User: The target is Gp11, with this sequence: MTEADLYPHLAHLAGGQVYPYVAPLLDGRPSVALPWVVFSLISSVSADVMGGQAESSVSVQIDVYAGTVTQARQIRQDAREAIMLLAPGSVSEMQDYIPENRCYRATLEFQVTV

The starting nanobody, numbered sequentially along its chain, is: QVQLVESGGGSVQAGGSLRLSCAASGRTSSLLVLAWFRQAPGKERENVAVIIRNGAFTYYAESVKGRFTISRDNAKNTVYLQMNSLKPEDTAVYYCAAAPRSVAAISFASQYAYWGQGTQVTVSS

A model of the two together, with the target as the first chain:
């Protein structure tokens, strides 16, 4: 599973402001307005299965950045619904506030077996 | 729990080179963003370079662009900073930093969860 496999499922979120790993930057700071979404492929694990072919699992993290916690949570819920076709496992959610950017972050983490 | 340990600092004359290493230990499999920061005496800590996922994205402060290279060896859980064409203004304590999640502003120190103790780099004229 690659970034190109995941992006089409998410491309509609946050008005189309969906980026791999980090939003566009100017001088190390985001150059786009809230809200935006970042997705990251954190790890890839292969395991042998019966029949000799390896089964891979990929850990995916989706971070929603928004001006209110309500908007951040809503976009994360939209993301969760959008990835249901990937049969995600080990789903977890968390949220926090980033004082320097005066924004909320809502995170969705899950695994996909390929 | 992640521990970061820097090494490779030292003294060098202007125009010289040094290679810093940052060894990560503990639960390192989820570290997403790795960075080098530096702090010169009397100045605030500033970002030097950032690497995300084996070089899928790299960033350099303008003052080091073209002279410094950040790289990562995931098999060794180590990030490197190759510093070439060193100048006296590069004299600082260099810190390794890491975050397990994406960051909104990669240059902001407060967005990194894990920090090393630092290694001194001194560049004499």
């Amino acid at each position: 599973m690659t970034e190109a496999d995941l992006y089409p499922h998410l491309a509609h979120l946050a008005g189309g402001q969906v980026y791999p790993y980090v939003a566009p930057l100017l001088d190390g700071r985001p150059s786009v307005a809230l809200p935006w979404v970042v997705f990251s492929l954190i790890s890839s694990v292969s395991a042998d299965v019966m029949g000799g072919q390896a089964e891979s699992s990929v850990s995916v993290q989706i971070d929603v950045y928004a001006g209110t916690v309500t908007q951040a949570r809503q976009i994360r819920q939209d993301a969760r619904e959008a990835i249901m076709l990937l049969a995600p496992g080990s789903v977890s959610e968390m949220q926090d506030y980033i004082p320097e950017n005066r924004c909320y972050r809502a995170t969705l983490e899950f695994q996909v077996t390929v | 729990q992640v521990q970061l340990v820097e090494s490779g600092g030292g003294s060098v004359q202007a125009g010289g080179s040094l290679r810093l290493s940052c060894a990560a230990s503990g639960r390192t499999s989820s570290l997403l963003v790795l960075a080098w920061f530096r702090q010169a005496p009397g100045k605030e800590r500033e970002n030097v370079a950032v690497i995300i996922r084996n070089g899928a994205f790299t960033y350099y402060a303008e003052s080091v662009k073209g002279r410094f290279t950040i790289s990562r060896d995931n098999a060794k859980n180590t990030v490197y900073l190759q510093m070439n064409s060193l100048k006296p203004e590069d004299t600082a304590v260099y810190y390794c930093a890491a975050a397990p999640r994406s960051v909104a502003a990669i240059s902001f120190a407060s967005q990194y969860a894990y920090w090393g103790q630092g290694t001194q780099v001194t560049v004499s004229s």

Expert: All structures and outcomes here are computed, and none is measured by experiment.

User: What does Ser30→Asp + Ser102→Val + Ser107→Thr do to the binder?

Expert: This mutant is a poorer predicted binder than the start, and its pose shifts. In CDR3, Ser102 hydrogen-bonds to target Asp63, Tyr65 and Arg105, whereas valine, lacking a hydroxyl, just rests against target Ser40. Nearby, Thr107 loses serine's backbone-to-backbone bond with target Gly28, and Asp30 in CDR1 makes no lasting contact. The lost bonds may matter, but no single edit can be blamed.

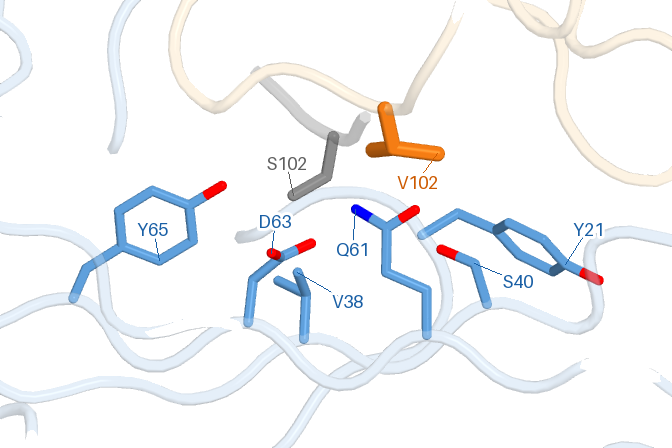
Ser102→Val near target Ser40, Asp63 and Tyr65, with the old side chain gray, the new one orange and the target blue. Only one of the repeated predictions is pictured each time, with dashes for its possible hydrogen bonds; the text goes by what most predictions agree on, which may be fewer bonds.

User: And Arg53→Trp + Ala56→Ser + Ala105→Thr?

Expert: It is a better predicted binder and becomes the running best, carrying all three edits forward. In CDR3, Thr105 keeps alanine's contact with target Arg29 and adds a hydrogen bond to target Asn101. In CDR2, Trp53 gives up arginine's contacts with target Tyr21 and Leu41, and Ser56 only grazes that tyrosine. The new bond may help, though the edits share the credit.

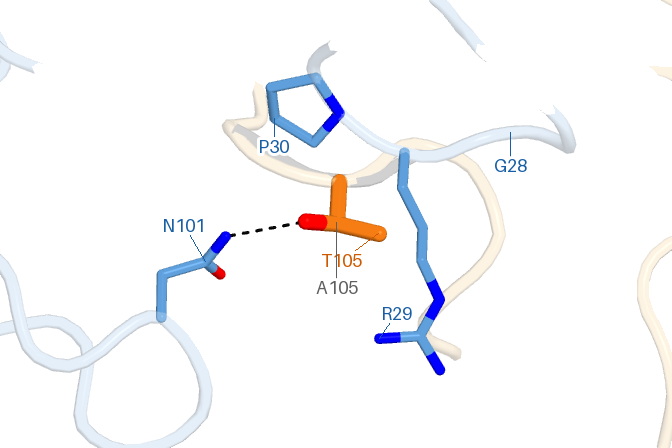
Ala105→Thr beside target Arg29 and Asn101.

User: What about Ser102→Asp?

Expert: The result is a poorer predicted binder than the running best. Aspartate still bonds to target Tyr65 and Arg105, but serine's hydrogen bond to target Asp63 gives way to two negative charges close together, which probably repel.

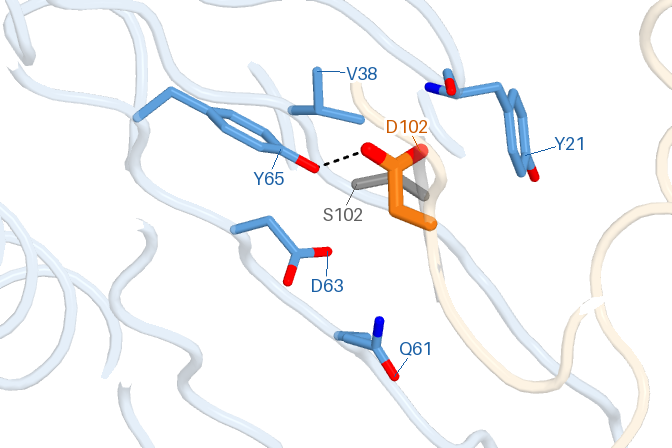
Ser102→Asp beside target Asp63 and Tyr65.

User: How does Ala99→Glu fare?

Expert: Predicted binding is about the same, so alanine stays. Neither side chain at this CDR3 position holds a contact with the target, which likely leaves the charge with little to act on.

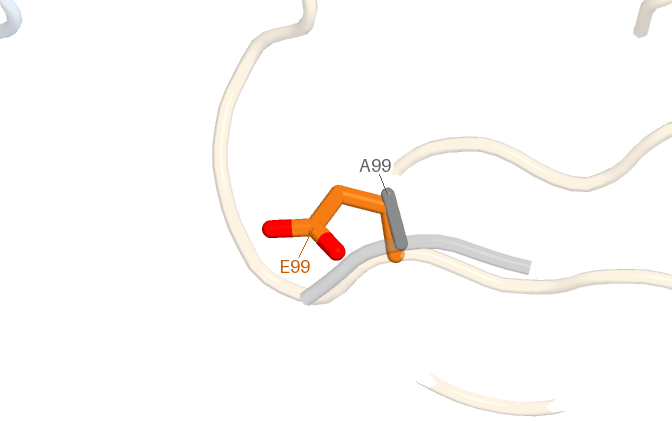
Ala99→Glu, with no target residue near enough to draw.

User: And Ser30→Gly?

Expert: This is an equally good predicted binder, more or less, and is not kept. Serine and glycine both lie clear of the target at this CDR1 position.

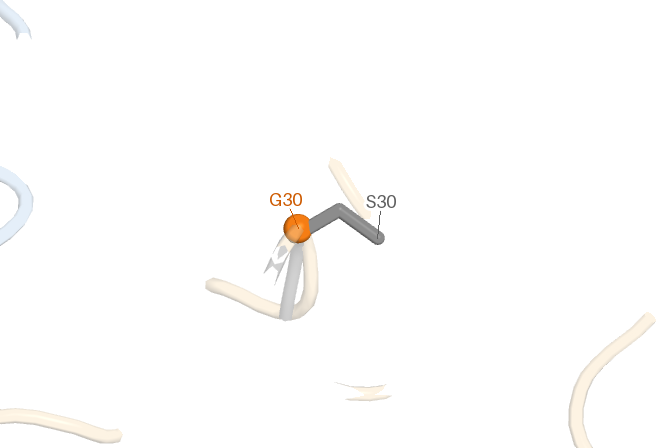
Ser30→Gly, with no target residue within drawing range.

User: What happens with Leu32→Ile?

Expert: Predicted binding hardly changes, and leucine remains. This CDR1 residue lies against target Tyr21 and Ser40, while isoleucine touches Ser40 and Ile42. Trading one hydrophobic neighbor for another seems to be an even exchange.

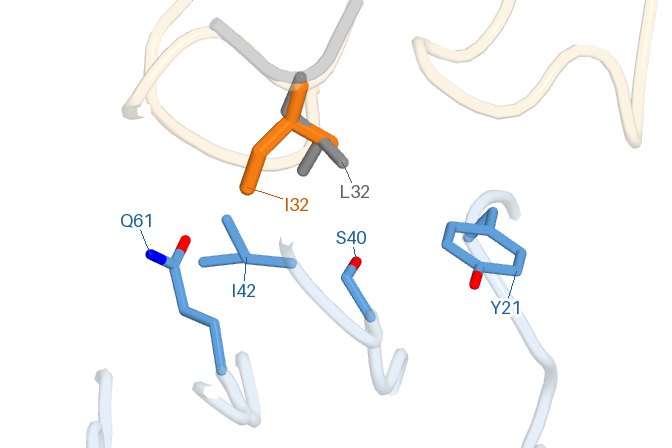
Leu32→Ile among target Tyr21, Ser40 and Ile42.

User: What about Tyr59→Asn + Ser102→Val + Ser110→His?

Expert: That mutant is a far poorer predicted binder, with no reliable placement on the target, so its contacts cannot be read. All three original residues make hydrogen bonds: Tyr59 in CDR2 to the backbone of target Gly28, Ser102 to the patch around target Asp63, and Ser110 in CDR3 to target Glu100. Disturbing them together may remove too much support.

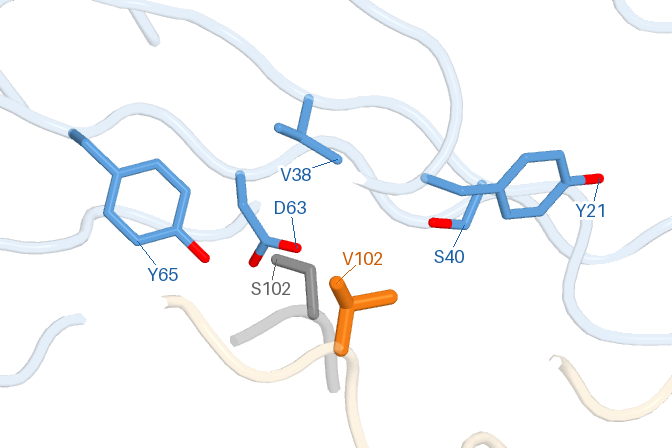
Ser102→Val near target Val38, Asp63 and Tyr65.

User: How does Ser102→Thr do?

Expert: It makes a poorer predicted binder. Threonine keeps the hydroxyl bonds to target Asp63 and Tyr65 and presses against target Val38, but the backbone bond to Tyr65 disappears. A hydroxyl alone is apparently not enough, and the extra methyl may keep the loop from seating as well.

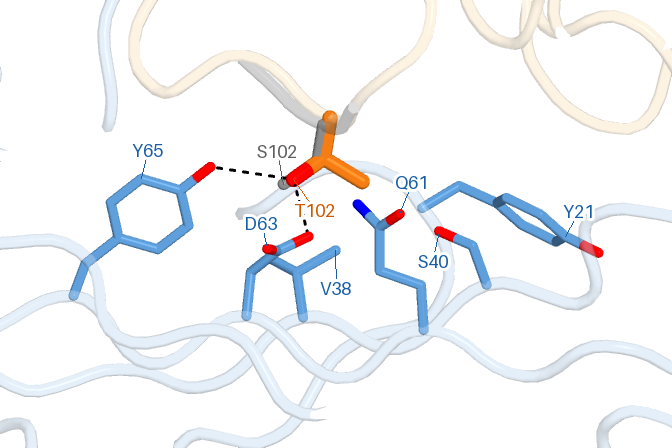
Ser102→Thr among target Val38, Asp63 and Tyr65.

User: And Ser102→Pro?

Expert: Proline gives a poorer predicted binder. With neither a hydroxyl nor a backbone NH, it makes none of serine's hydrogen bonds and merely brushes the target strands. Binder Arg101 also loses touch with target Met94, suggesting that the disturbance spreads along the loop.

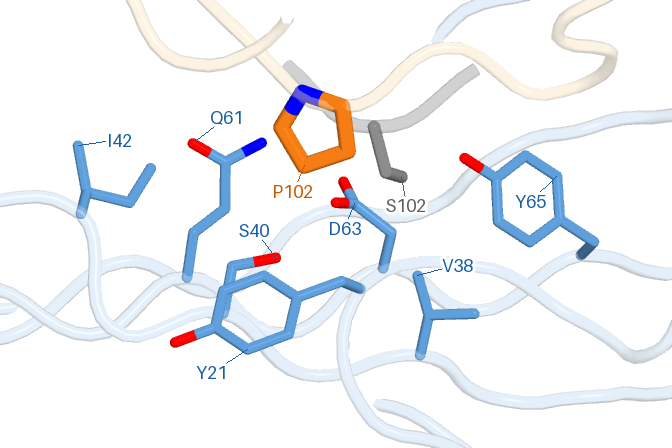
Ser102→Pro near target Gln61, Asp63 and Tyr65.

User: What does Phe108→Gly do?

Expert: It yields a better predicted binder, the new running best. The CDR3 phenylalanine lies against target Arg29 and Glu100, while glycine scarcely reaches Glu100. Other binder residues gain, however: Ser102 adds a backbone bond to target Asp63, Thr105 meets target Glu100, and Trp53 meets target Ser43. Removing the ring, or adding flexibility, may let the loop settle more closely.

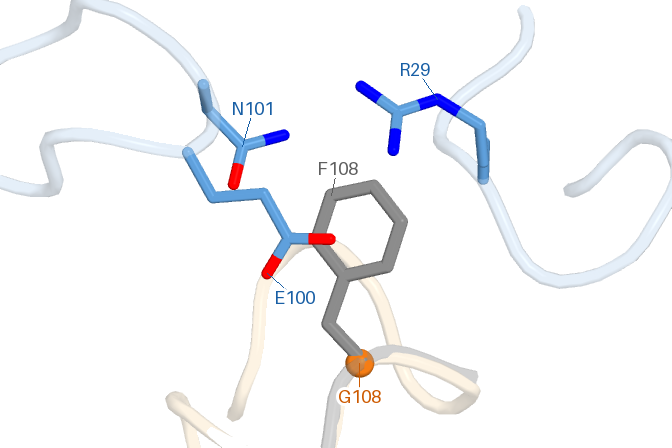
Phe108→Gly near target Arg29, Glu100 and Asn101.

User: What about Phe57→Ile?

Expert: The mutant is a comparable predicted binder, and phenylalanine stays. In CDR2, the ring covers target Val22 and Leu25, whereas isoleucine leans on target Tyr21. Binder Pro100 loses a backbone bond to target Gln61, at no evident cost. This hydrophobic patch seems to accept either shape.

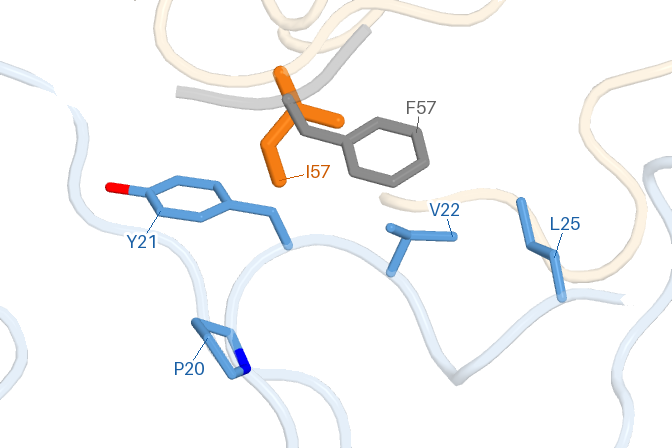
Phe57→Ile beside target Tyr21, Val22 and Leu25.

User: And Leu32→Tyr + Ser102→Leu + Thr105→His?

Expert: This is a far poorer predicted binder, and its pose is too uncertain to interpret. Each edit enlarges a residue already touching the target: Leu32 at target Tyr21 and Ser40, Ser102 at target Asp63 and Tyr65, and Thr105 at target Arg29 and Asn101. Crowding and lost hydrogen bonds are plausible causes, but the edits cannot be separated.

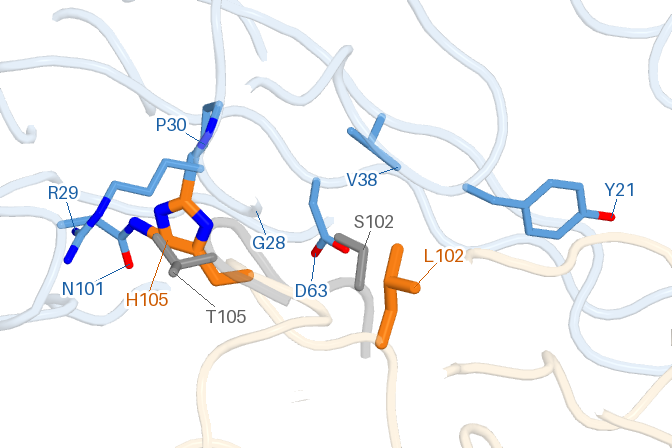
Ser102→Leu and Thr105→His, with target Val38, Asp63, Arg29 and Asn101.

User: How does Thr105→Ser fare?

Expert: It is neither a better nor a poorer predicted binder, so threonine stays. Serine loses the contact with target Glu100 but still touches target Arg29 and bonds to target Asn101. The hydroxyl appears to matter more than the methyl.

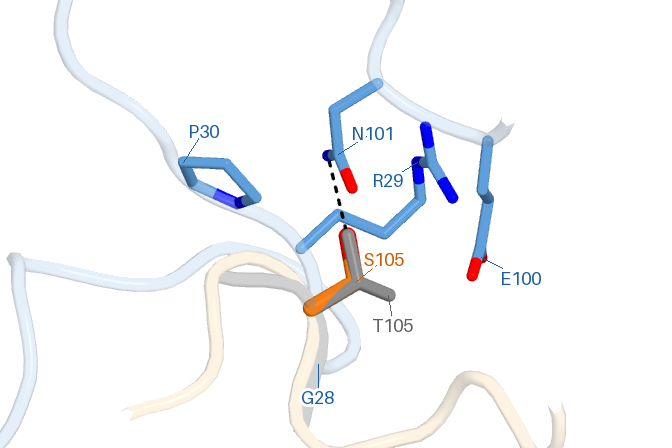
Thr105→Ser beside target Arg29, Glu100 and Asn101.

User: And Thr105→Lys?

Expert: Lysine makes a far poorer predicted binder. It forms a salt bridge with target Glu100, but brings positive charge close to target Arg29 and loses the bond to target Asn101. Binder Gln111 also loses its hydrogen bond to Glu100. These costs apparently outweigh the salt bridge.

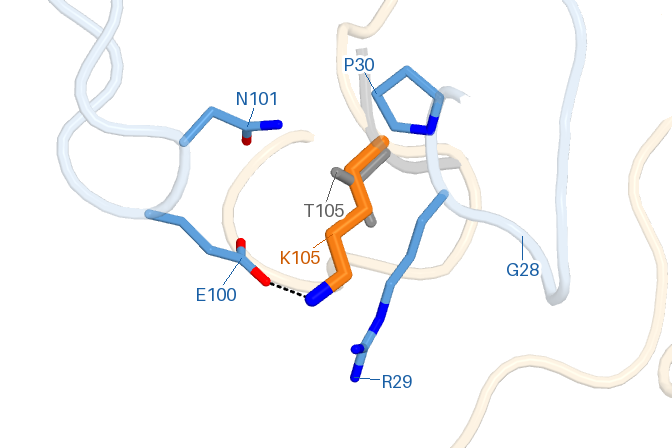
Thr105→Lys among target Arg29, Glu100 and Asn101.

User: What about Thr105→Asp?

Expert: The mutant is a poorer predicted binder. Aspartate forms no salt bridge with target Arg29, only skimming it and target Asn101, and binder Gln111 again lets go of target Glu100. With both charges nearby on the target, this spot seems to suit a small neutral side chain.

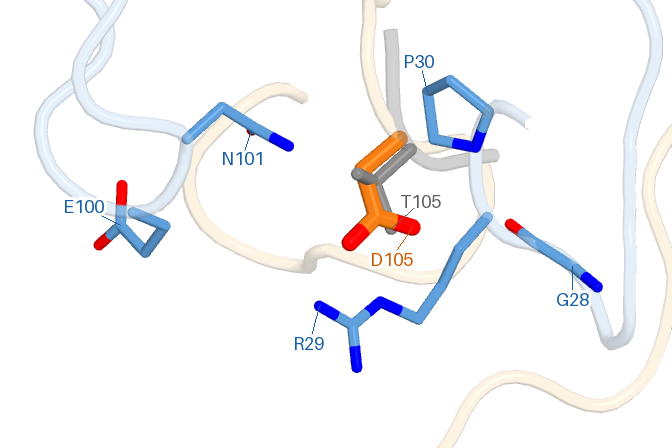
Thr105→Asp near target Arg29, Pro30 and Asn101.

User: What happens with Ala104→Ile?

Expert: A poorer predicted binder results. This CDR3 alanine touches target Tyr65, and isoleucine also reaches target Pro30, Trp36, Ile98 and Asn101. Yet binder Pro100 and Ser102 lose backbone bonds to target Gln61 and Asp63, and binder Arg101 no longer rests on target Thr107. The added bulk may prop the loop away from the strands.

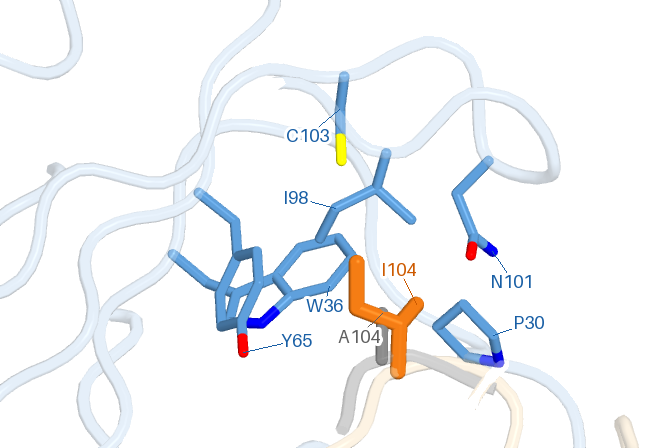
Ala104→Ile among target Pro30, Trp36, Tyr65 and Ile98.

User: And Ser107→Thr on its own?

Expert: It is a better predicted binder and takes over as the running best. Serine touches target Gly28 and bonds to its backbone, while threonine only grazes target Asp27 and Gly28, and binder Leu32 loses contact with target Tyr21. The contacts do not explain the gain. The first mutant also carried this edit, so a poor combination can include an edit that helps in another setting.

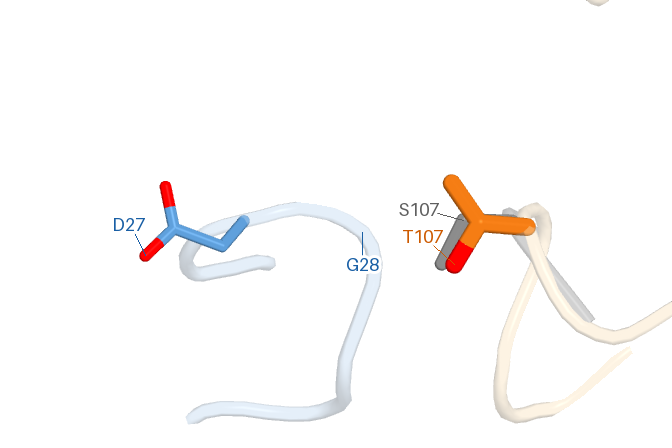
Ser107→Thr near target Asp27 and Gly28.

User: What does Ile52→Arg do?

Expert: It gives a far poorer predicted binder. In CDR2, isoleucine sits against target Tyr21. Arginine keeps that contact and adds hydrogen bonds to the tyrosine's backbone and to target Ser40, but binder Leu32 comes off Ser40 and binder Trp53 comes off target Ile42. The long, charged side chain probably displaces its neighbors without finding an acidic partner.

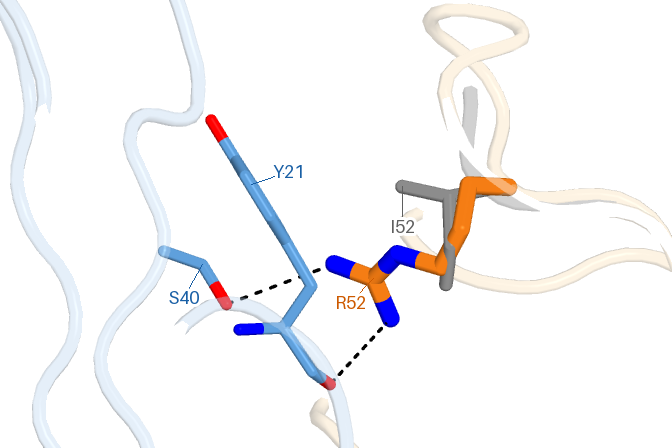
Ile52→Arg beside target Tyr21 and Ser40.

User: Which design is best overall?

Expert: The one carrying Arg53→Trp + Ala56→Ser + Ala105→Thr + Ser107→Thr + Phe108→Gly is a far better predicted binder than the start, with a confidently modelled interface. Its sequence is: QVQLVESGGGSVQAGGSLRLSCAASGRTSSLLVLAWFRQAPGKERENVAVIIWNGSFTYYAESVKGRFTISRDNAKNTVYLQMNSLKPEDTAVYYCAAAPRSVATITGASQYAYWGQGTQVTVSS

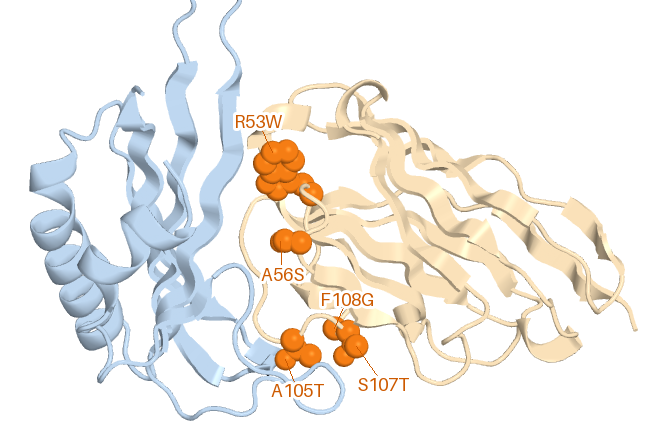
The final complex, with the target pale blue, the binder pale orange and the changed side chains as orange spheres.

User: What does this target want from a binder?

Expert: The predictions favor a closely seated CDR3. Ser102 is central, bonding to target Asp63, Tyr65 and Arg105, and every replacement tried fares worse. Around it, they favor small residues: alanine at 104, threonine or serine at 105 to reach target Asn101, threonine at 107 and glycine at 108.

Other binder residues contribute contacts but are never edited alone. Arg101 forms a salt bridge with target Asp96, Ile106 and Tyr59 hold the target loop at Gly28, and Ser110 and Gln111 bond to target Glu100.

In CDR1 and CDR2, the predictions favor hydrophobic side chains against target Tyr21, Val22, Leu25, Ser40 and Ile42: leucine or isoleucine at 32, isoleucine at 52, and phenylalanine or isoleucine at 57. Binder positions 30 and 99 appear tolerant. The predictions argue against charge at 52, 102 or 105, against bulk at 102 or 104, and against new contacts won at the expense of the CDR3 hydrogen bonds to the target strands.